Client: The target is UPF0225 protein C8N29_11063 from Gammaproteobacteria, possibly one domain of it: MNKDAPCPCQSGQRYRECCQRFWASQQQPATAEQLMRSRYTAFVLEKASYLFETHHPEYRQADELKALKKSFKDTQWLGLEIVQIQAGQTEDNVGMVEFKAHYRHARQTYVLHERSTFVKVAGRWCYTQGEQLSQS

The starting nanobody is: EVQLVESGGGLVQPGGSLRLSCAASGFKFRLNEMSWVRQAPGKGLEWVATINADGSRTDYVDSVKGRFTISRDNAKKSLYLQMNSLRAEDTAVYYCAKPITGFSPGFYRGQGTLVTVSS

Structure prediction before any mutation:
């Protein structure tokens, strides 16, 4: 990944100034939105360990790292759109981020529309779970 | 180890009903959103229905709304799909699905249970 390219999370920042910080320099996301964007970039760049470590311990599985690595096959991410954010700021302990992520799998394109919940565990933002939303 | 075992499929006439079950183990079922997905012969996977962790919210693909009902029993670690007014186009292998993490397009599933709707 070129460090001077736009970050895959589509924040408008360069990769080195955005998501790269969370694995290159060991910085932690300060908000639920930053964590969510970093997890999207981690899916794009296949950073399974980062996804595992930022998934809340009560929600993740022991074999999740292996399952993630298998799941990266045949998936191409096409973009991310943030729909809504509720709480999840630096001073909060809980946050919600609603987003649409576009991807291609098996020659078909899909939209993952999810409302994801995040909580702080020992001062670190973690993803817990999401609610998938369908067309109404 | 996540294990999902689907059952309840079979042969049924159009207009008939079936109830699918999924026995879950190896994870905290009550904390996880669960889904049913299906695969018709020669087709890709199609999302059918989703239920959130406490069962308070459900969602369905348009083609099954009003006919299918997803439910769960967290005490029994079981997921259900009640299928009414079945049509030939509902013929598929049905899978119980648990997301791996976040918005991963991958999911855990079992071997599936075959539903055939035919005269």
């Amino acid at each position: 990944m070129n460090k001077d390219a736009p970050c895959p999370c589509q924040s408008g920042q360069r990769y080195r100034e955005c998501c790269q910080r969370f694995w290159a320099s060991q910085q932690q996301p300060a908000t639920a939105e930053q964590l969510m964007r970093s997890r999207y970039t981690a899916f794009v760049l296949e950073k399974a360990s980062y996804l595992f470590e930022t998934h809340h311990p009560e929600y993740r599985q022991a074999d999740e790292l292996k399952a993630l690595k298998k799941s990266f096959k045949d998936t191409q991410w096409l973009g991310l759109e943030i729909v809504q954010i509720q709480a999840g700021q630096t001073e909060d302990n809980v946050g919600m981020v609603e987003f649409k992520a576009h991807y291609r799998h098996a020659r078909q394109t899909y939209v993952l529309h999810e409302r994801s919940t995040f909580v702080k565990v020992a001062g670190r933002w973690c993803y817990t779970q999401g609610e998938q939303l369908s067309q109404s | 180890e996540v294990q999902l075992v689907e059952s309840g499929g079979g042969l049924v006439q159009p207009g008939g009903s079936l109830r699918l079950s999924c026995a879950a183990s190896g994870f905290k079922f009550r904390l996880n959103e669960m889904s049913w997905v299906r695969q018709a012969p020669g087709k890709g996977l199609e999302w059918v229905a989703t239920i959130n962790a406490d069962g308070s919210r459900t969602d369905y693909v348009d083609s099954v709304k009003g006919r299918f009902t997803i439910s769960r029993d967290n005490a029994k670690k079981s997921l259900y799909l009640q299928m009414n007014s079945l049509r030939a186009e509902d013929t598929a292998v049905y899978y119980c699905a648990k997301p791996i993490t976040g918005f991963s397009p991958g999911f855990y599933r079992g071997q599936g249970t075959l539903v055939t709707v035919s005269s």

Consultant: All structures and binding outcomes here are computed, not measured.

Client: Numbering sequentially along each chain, what does phenylalanine in place of the binder's Thr101, in CDR3, do?

Consultant: Predicted binding is reduced. Threonine hydrogen-bonds to the target's Arg39, His55 and Glu64 and rests against its Leu68, whereas the mutant cannot be placed reliably. The ring lacks a hydroxyl and is probably too bulky. The starting design remains the parent.

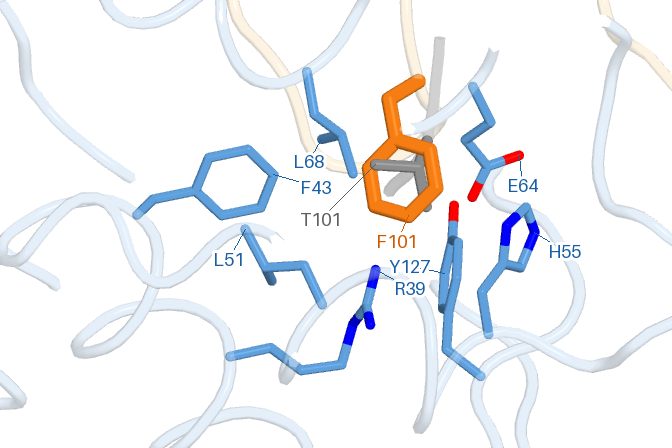
Phenylalanine (orange) in place of Thr101 (gray), with target residues including Arg39, His55 and Glu64 in blue. Dashes in these pictures mark polar contacts in a single prediction; a bond that most other predictions lack is treated as absent in the text.

Client: And arginine in place of Pro99, in the same loop?

Consultant: This mutant is expected to be a stronger binder and becomes the parent. Proline has no lasting contact, while arginine forms a salt bridge with the target's Glu114. That charge pairing plausibly outweighs a lost contact between the binder's Trp47 and the target's Ser134.

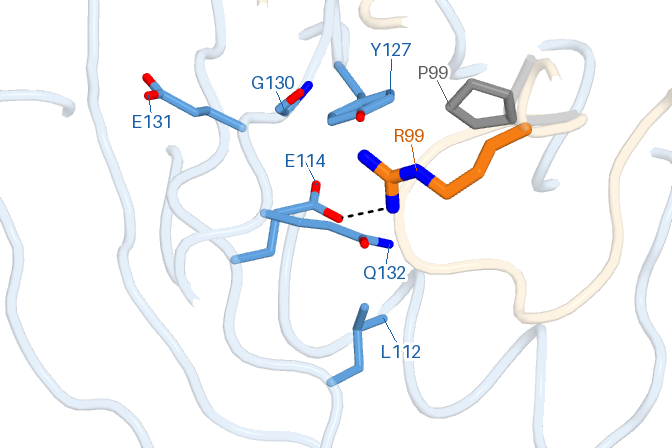
Arginine in place of Pro99, near target Glu114, Tyr127 and Gln132.

Client: What about asparagine in place of Gly26, in CDR1?

Consultant: Predicted binding is essentially unchanged. Either residue only grazes the target's Gln61, so little seems to be at stake. The parent keeps glycine.

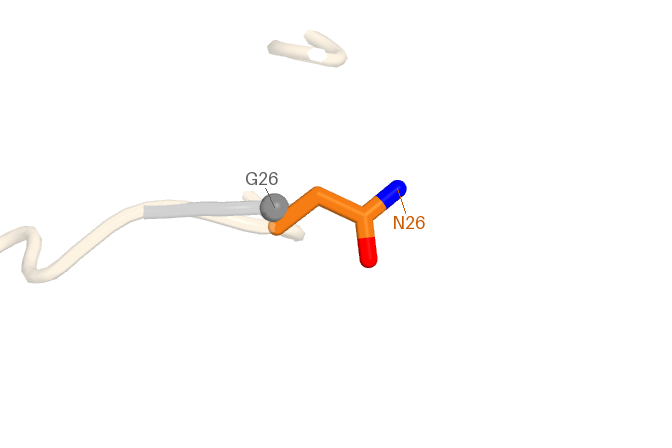
Asparagine in place of Gly26, with no target residue near enough to show.

Client: How does asparagine in place of CDR1's Glu33 fare?

Consultant: The predicted effect is neutral, so Glu33 stays. Glutamate lies against the target's Gln132 and hydrogen-bonds to its backbone, while the mutant bonds to the target's Gln129 and the Gly130 backbone instead. It looks like an even trade of polar contacts.

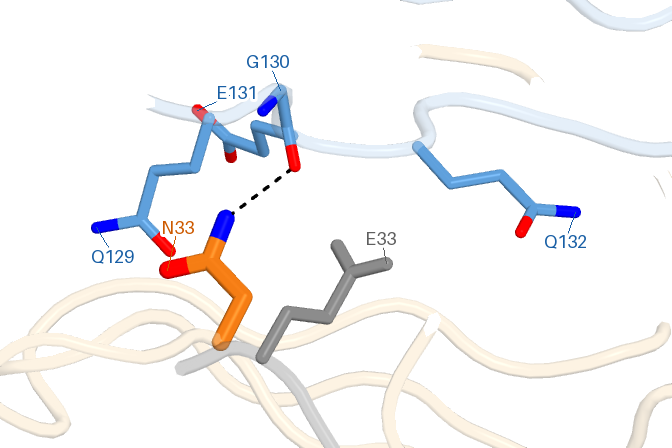
Asparagine in place of Glu33, beside target Gln129, Gly130 and Gln132.

Client: What happens with aspartate in place of the binder's new Arg99?

Consultant: The calculation strongly disfavors it. The salt bridge to the target's Glu114 is gone, and no dependable binding arrangement emerges. An acid facing another acid is probably repelled, so arginine is retained.

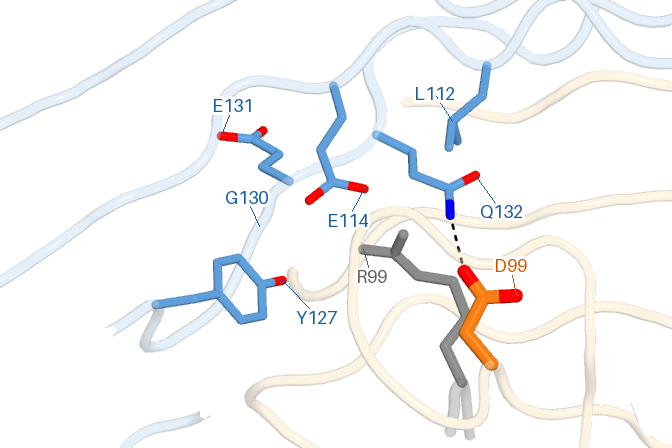
Aspartate in place of Arg99, near target Glu114 and Glu131.

Client: And phenylalanine in place of Gly102, in CDR3?

Consultant: That is expected to be a weaker binder, and glycine stays. Glycine only brushes the target here, while the ring presses on the target's Phe43, His55, Glu64, Leu68 and Tyr127. However, the binder's Lys28 loses its salt bridge and its Ile100 leaves the target's Leu68, suggesting that making room for the ring shifts the nanobody.

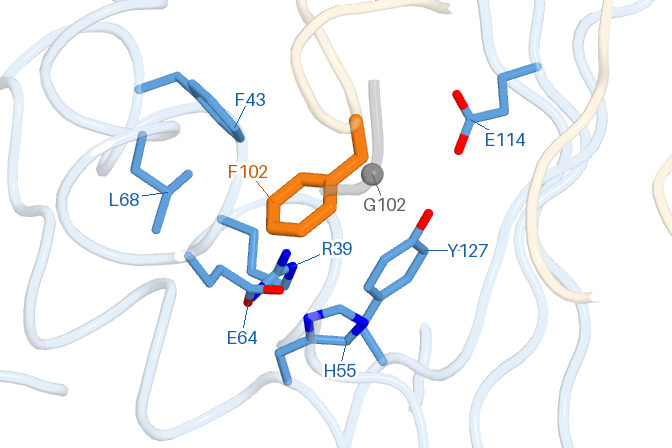
Phenylalanine in place of Gly102, among target Phe43, His55 and Tyr127.

Client: What of methionine in place of CDR3's Lys98?

Consultant: Predicted binding stays about level, and the swap is not kept. Both long side chains lean on the target's Gln61, a contact that apparently needs no charge in this parent.

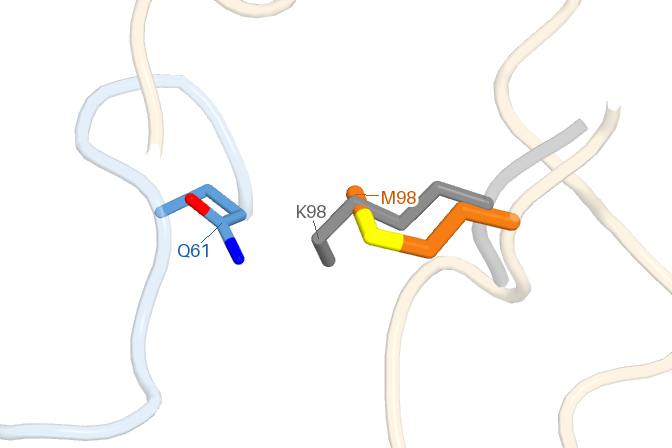
Methionine in place of Lys98, beside target Gln61.

Client: How about leucine in place of the binder's Thr101?

Consultant: The predicted effect is negative, so threonine remains. Leucine touches the target's Glu64 and Leu68 but gives up the hydrogen bonds to its Arg39, His55 and Glu64. Nonpolar packing seems a poor substitute among these polar groups.

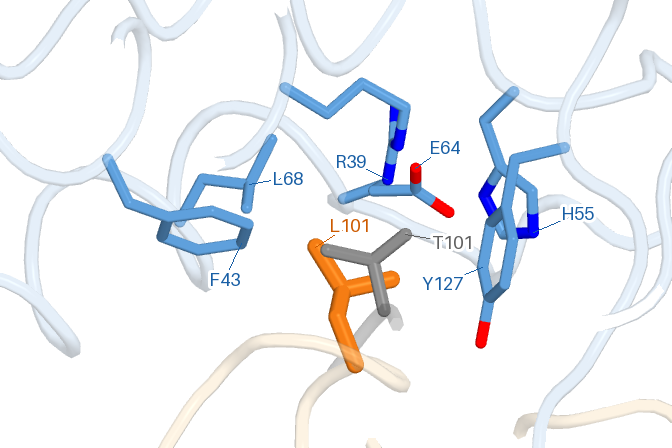
Leucine in place of Thr101, near target Arg39, His55, Glu64 and Leu68.

Client: And tyrosine in place of Lys28, in CDR1?

Consultant: This swap is disfavored by the calculation. Tyrosine still reaches the target's Glu58, but a neutral ring cannot reproduce lysine's salt bridge with it. The charge appears useful, and the parent keeps it.

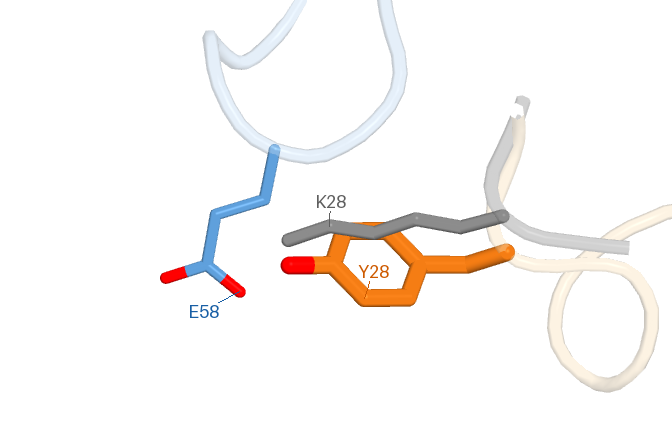
Tyrosine in place of Lys28, beside target Glu58.

Client: What does lysine in place of the binder's Thr101 do?

Consultant: Predicted binding is sharply reduced, and the swap is dropped. Threonine's hydrogen-bond network gives way to a complex too uncertain to interpret. Lysine is probably too long for the site, and its charge may be unwelcome beside the target's Arg39.

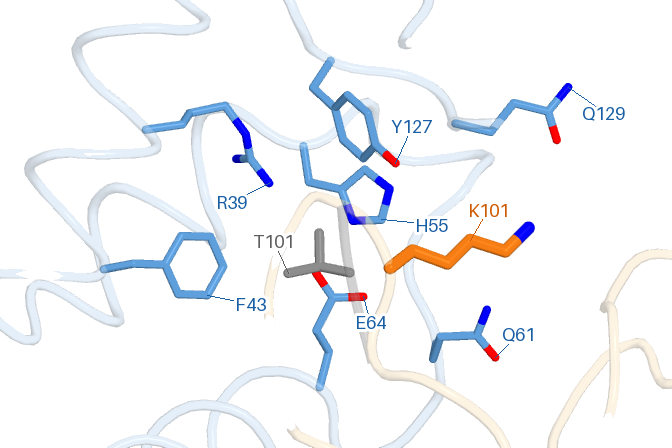
Lysine in place of Thr101, near target Arg39, His55 and Glu64.

Client: What about tyrosine in place of Ile100, in CDR3?

Consultant: A weaker binder is expected, so isoleucine stays. It sits on Ala67 and Leu68 of a target helix, whereas tyrosine meets Lys70 and Ser71 farther along. The binder's Thr101 also loses its hydrogen bond to the target's Arg39, so the larger ring may be tugging the loop out of position.

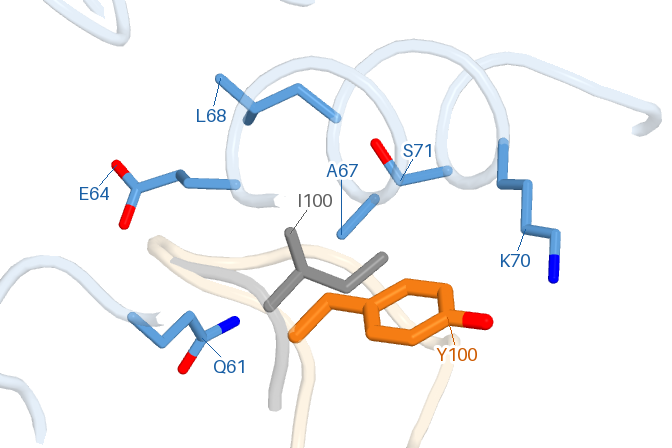
Tyrosine in place of Ile100, along target Ala67, Leu68, Lys70 and Ser71.

Client: And histidine in place of Asn32, in CDR1?

Consultant: Predicted binding is improved, making this mutant the parent, with Arg99 carried along. Asparagine hardly reaches the target's Gln129, but histidine lies against the target's Tyr59 and hydrogen-bonds to its backbone, as a polar ring is well suited to do. The binder's Lys98, Ile100 and Tyr108 also gain contacts with the target's Gln61, which may contribute.

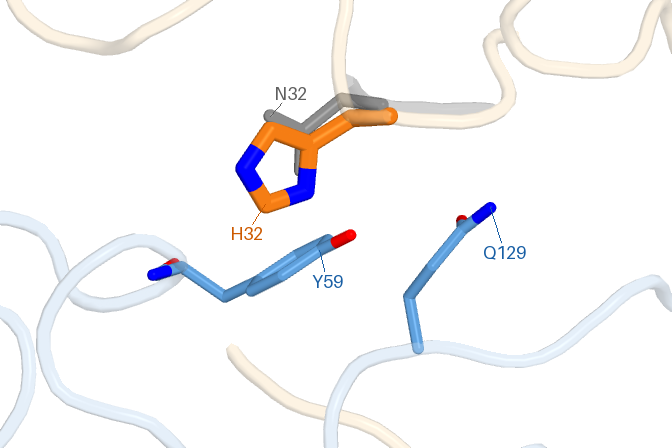
Histidine in place of Asn32, near target Tyr59 and Gln129.

Client: How does glycine in place of CDR3's Phe103 fare?

Consultant: The predicted effect is positive, and glycine joins Arg99 and His32 in the parent. The backbone hydrogen bond to the target's Glu114 survives, but the ring's packing against target Met36, Phe43, Phe99 and Leu112 goes, as does the salt bridge from the binder's Arg99. In return, the backbones of binder Gly102 and Val2 bond to target Arg39 and Asp63, respectively. A more flexible loop may settle better, though the contacts do not fully explain the gain.

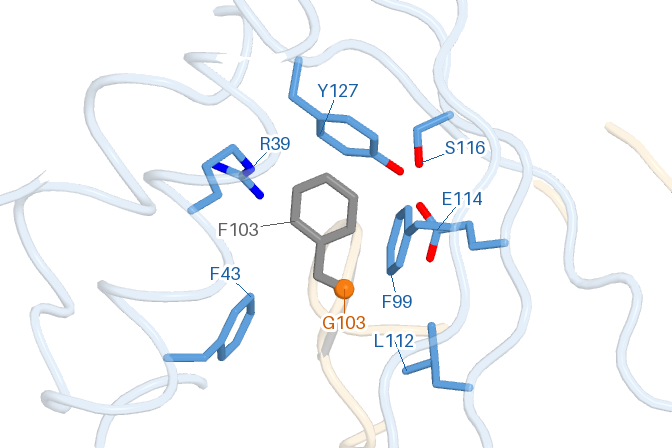
Glycine in place of Phe103, near target Phe43, Phe99, Leu112 and Glu114.

Client: What happens with tyrosine in place of the binder's Gly102?

Consultant: This is expected to be a much weaker binder, so it is set aside. Glycine's backbone bonds to the target's Arg39 and Tyr127. Tyrosine keeps only the Arg39 bond, while spreading over the target's His55 and Tyr127 through Gly130, and the binder's Val2 loses its hydrogen bond. As with phenylalanine here, bulk seems to disturb the fit despite the added packing.

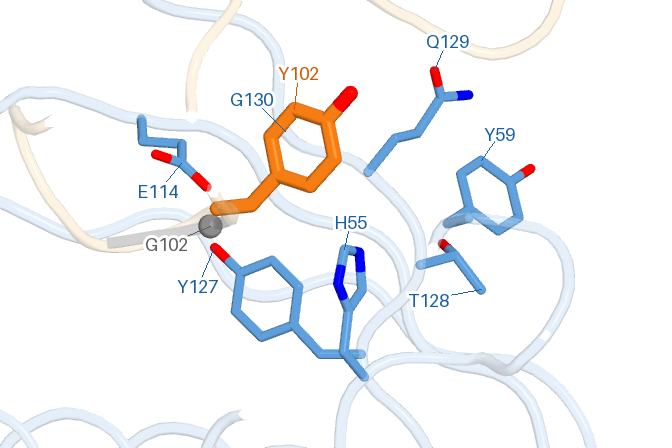
Tyrosine in place of Gly102, near target His55, Tyr127 and Gln129.

Client: And arginine in place of the binder's Gly103?

Consultant: The predicted effect is strongly negative, and glycine is kept. Arginine preserves the backbone bond to the target's Glu114 and adds a salt bridge to it, plus contacts with target Phe99, Leu112 and Gln132. Meanwhile, the binder's Val2 loses its hydrogen bond and its Glu33 loses packing. Confining a charge beside nonpolar residues may be costly, but the contacts alone do not account for so large a drop.

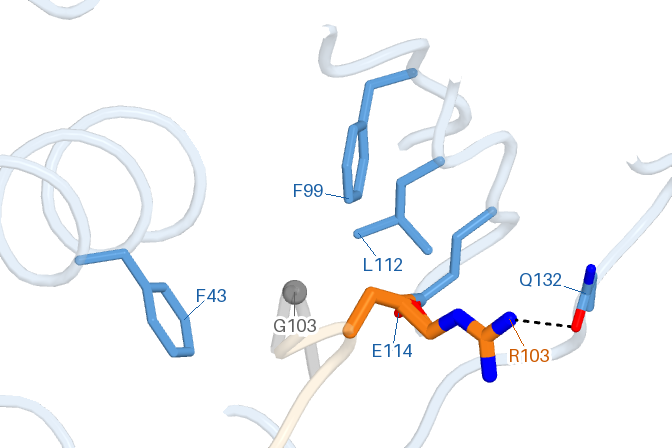
Arginine in place of Gly103, among target Phe99, Leu112, Glu114 and Gln132.

Client: What about methionine in place of that same Gly103?

Consultant: The calculation has no clear preference, so the parent stands. Methionine nestles into a hydrophobic target pocket that includes Met36, Tyr40, Phe43, Trp77 and Phe99, and the binder's Arg99 regains its salt bridge. The backbone bonds to the target's Arg39 and Asp63 disappear, however, perhaps cancelling those gains.

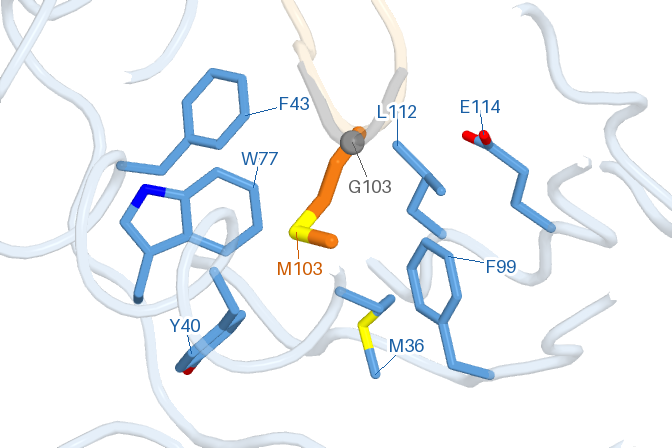
Methionine in place of Gly103, among target Met36, Phe43, Trp77 and Phe99.

Client: And serine in place of the binder's Gly103?

Consultant: Predicted binding is reduced, and glycine again remains. Serine touches the target's Phe99 and adds a hydrogen bond to its Glu114, but the same backbone bonds to target Arg39 and Asp63 vanish. It may sacrifice glycine's freedom without filling the pocket as methionine does.

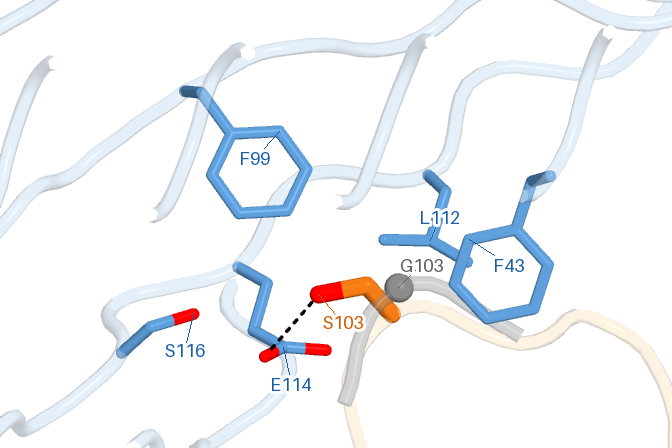
Serine in place of Gly103, near target Phe99 and Glu114.

Client: What does asparagine in place of the binder's Ile100 do?

Consultant: It is heavily disfavored by the calculation and is not adopted. Isoleucine covers the target's Ala67 and Leu68 and bonds through its backbone to the target's Gln61, whereas asparagine holds no consistent contact. A polar amide presumably suits this nonpolar helix surface poorly.

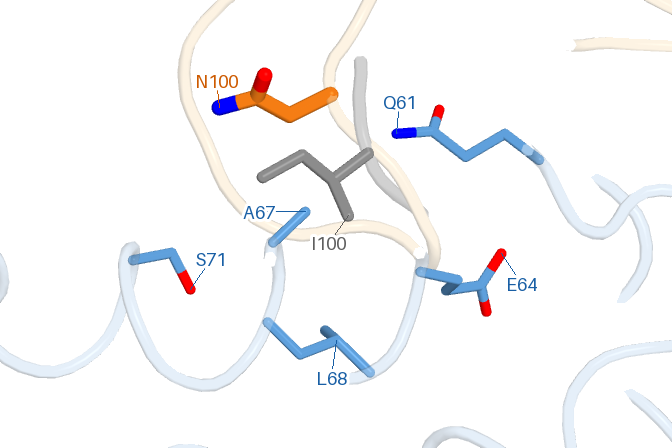
Asparagine in place of Ile100, near target Gln61, Ala67 and Leu68.

Client: Which design comes out best overall?

Consultant: The one with histidine in place of Asn32, arginine in place of Pro99 and glycine in place of Phe103. It is expected to be a much stronger binder than the starting nanobody, and its interface is modelled with confidence.

Its sequence is: EVQLVESGGGLVQPGGSLRLSCAASGFKFRLHEMSWVRQAPGKGLEWVATINADGSRTDYVDSVKGRFTISRDNAKKSLYLQMNSLRAEDTAVYYCAKRITGGSPGFYRGQGTLVTVSS

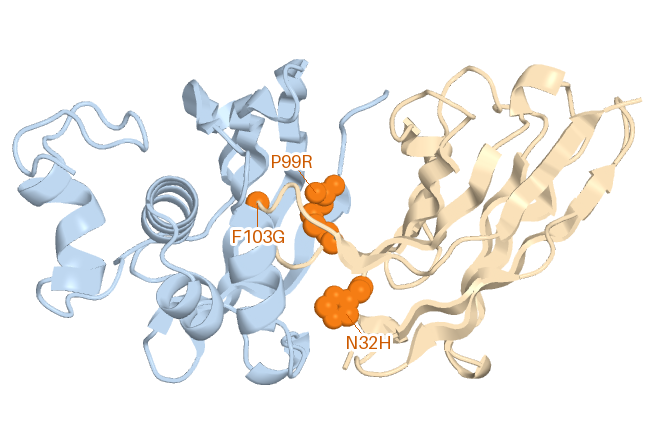
The final complex, with the target pale blue, the binder pale orange and the changed positions 32, 99 and 103 as orange spheres.

Client: So what does this target want from a binder?

Consultant: The predictions favor a CDR3 that fits closely. That means nonpolar isoleucine at 100 against the target's Ala67 and Leu68, small, hydroxyl-bearing threonine at 101 for its Arg39 and His55, and glycine at 102, bonding through the backbone. At binder position 103, flexible glycine and pocket-filling methionine do about equally well. Arginine is favored at 99, although its salt bridge is absent from the final design, where it rests on the target's Gln132.

In CDR1, the predictions favor a positive charge at 28 for the target's Glu58 and histidine at 32 against its Tyr59. Binder positions 26, 33 and 98 each tolerate the swap tried. They argue against an acid at 99, tyrosine or asparagine at 100, larger side chains at 101, aromatic rings at 102, and arginine, serine or phenylalanine at 103. Extra contacts at one position often fail to improve predicted binding when interactions elsewhere are lost.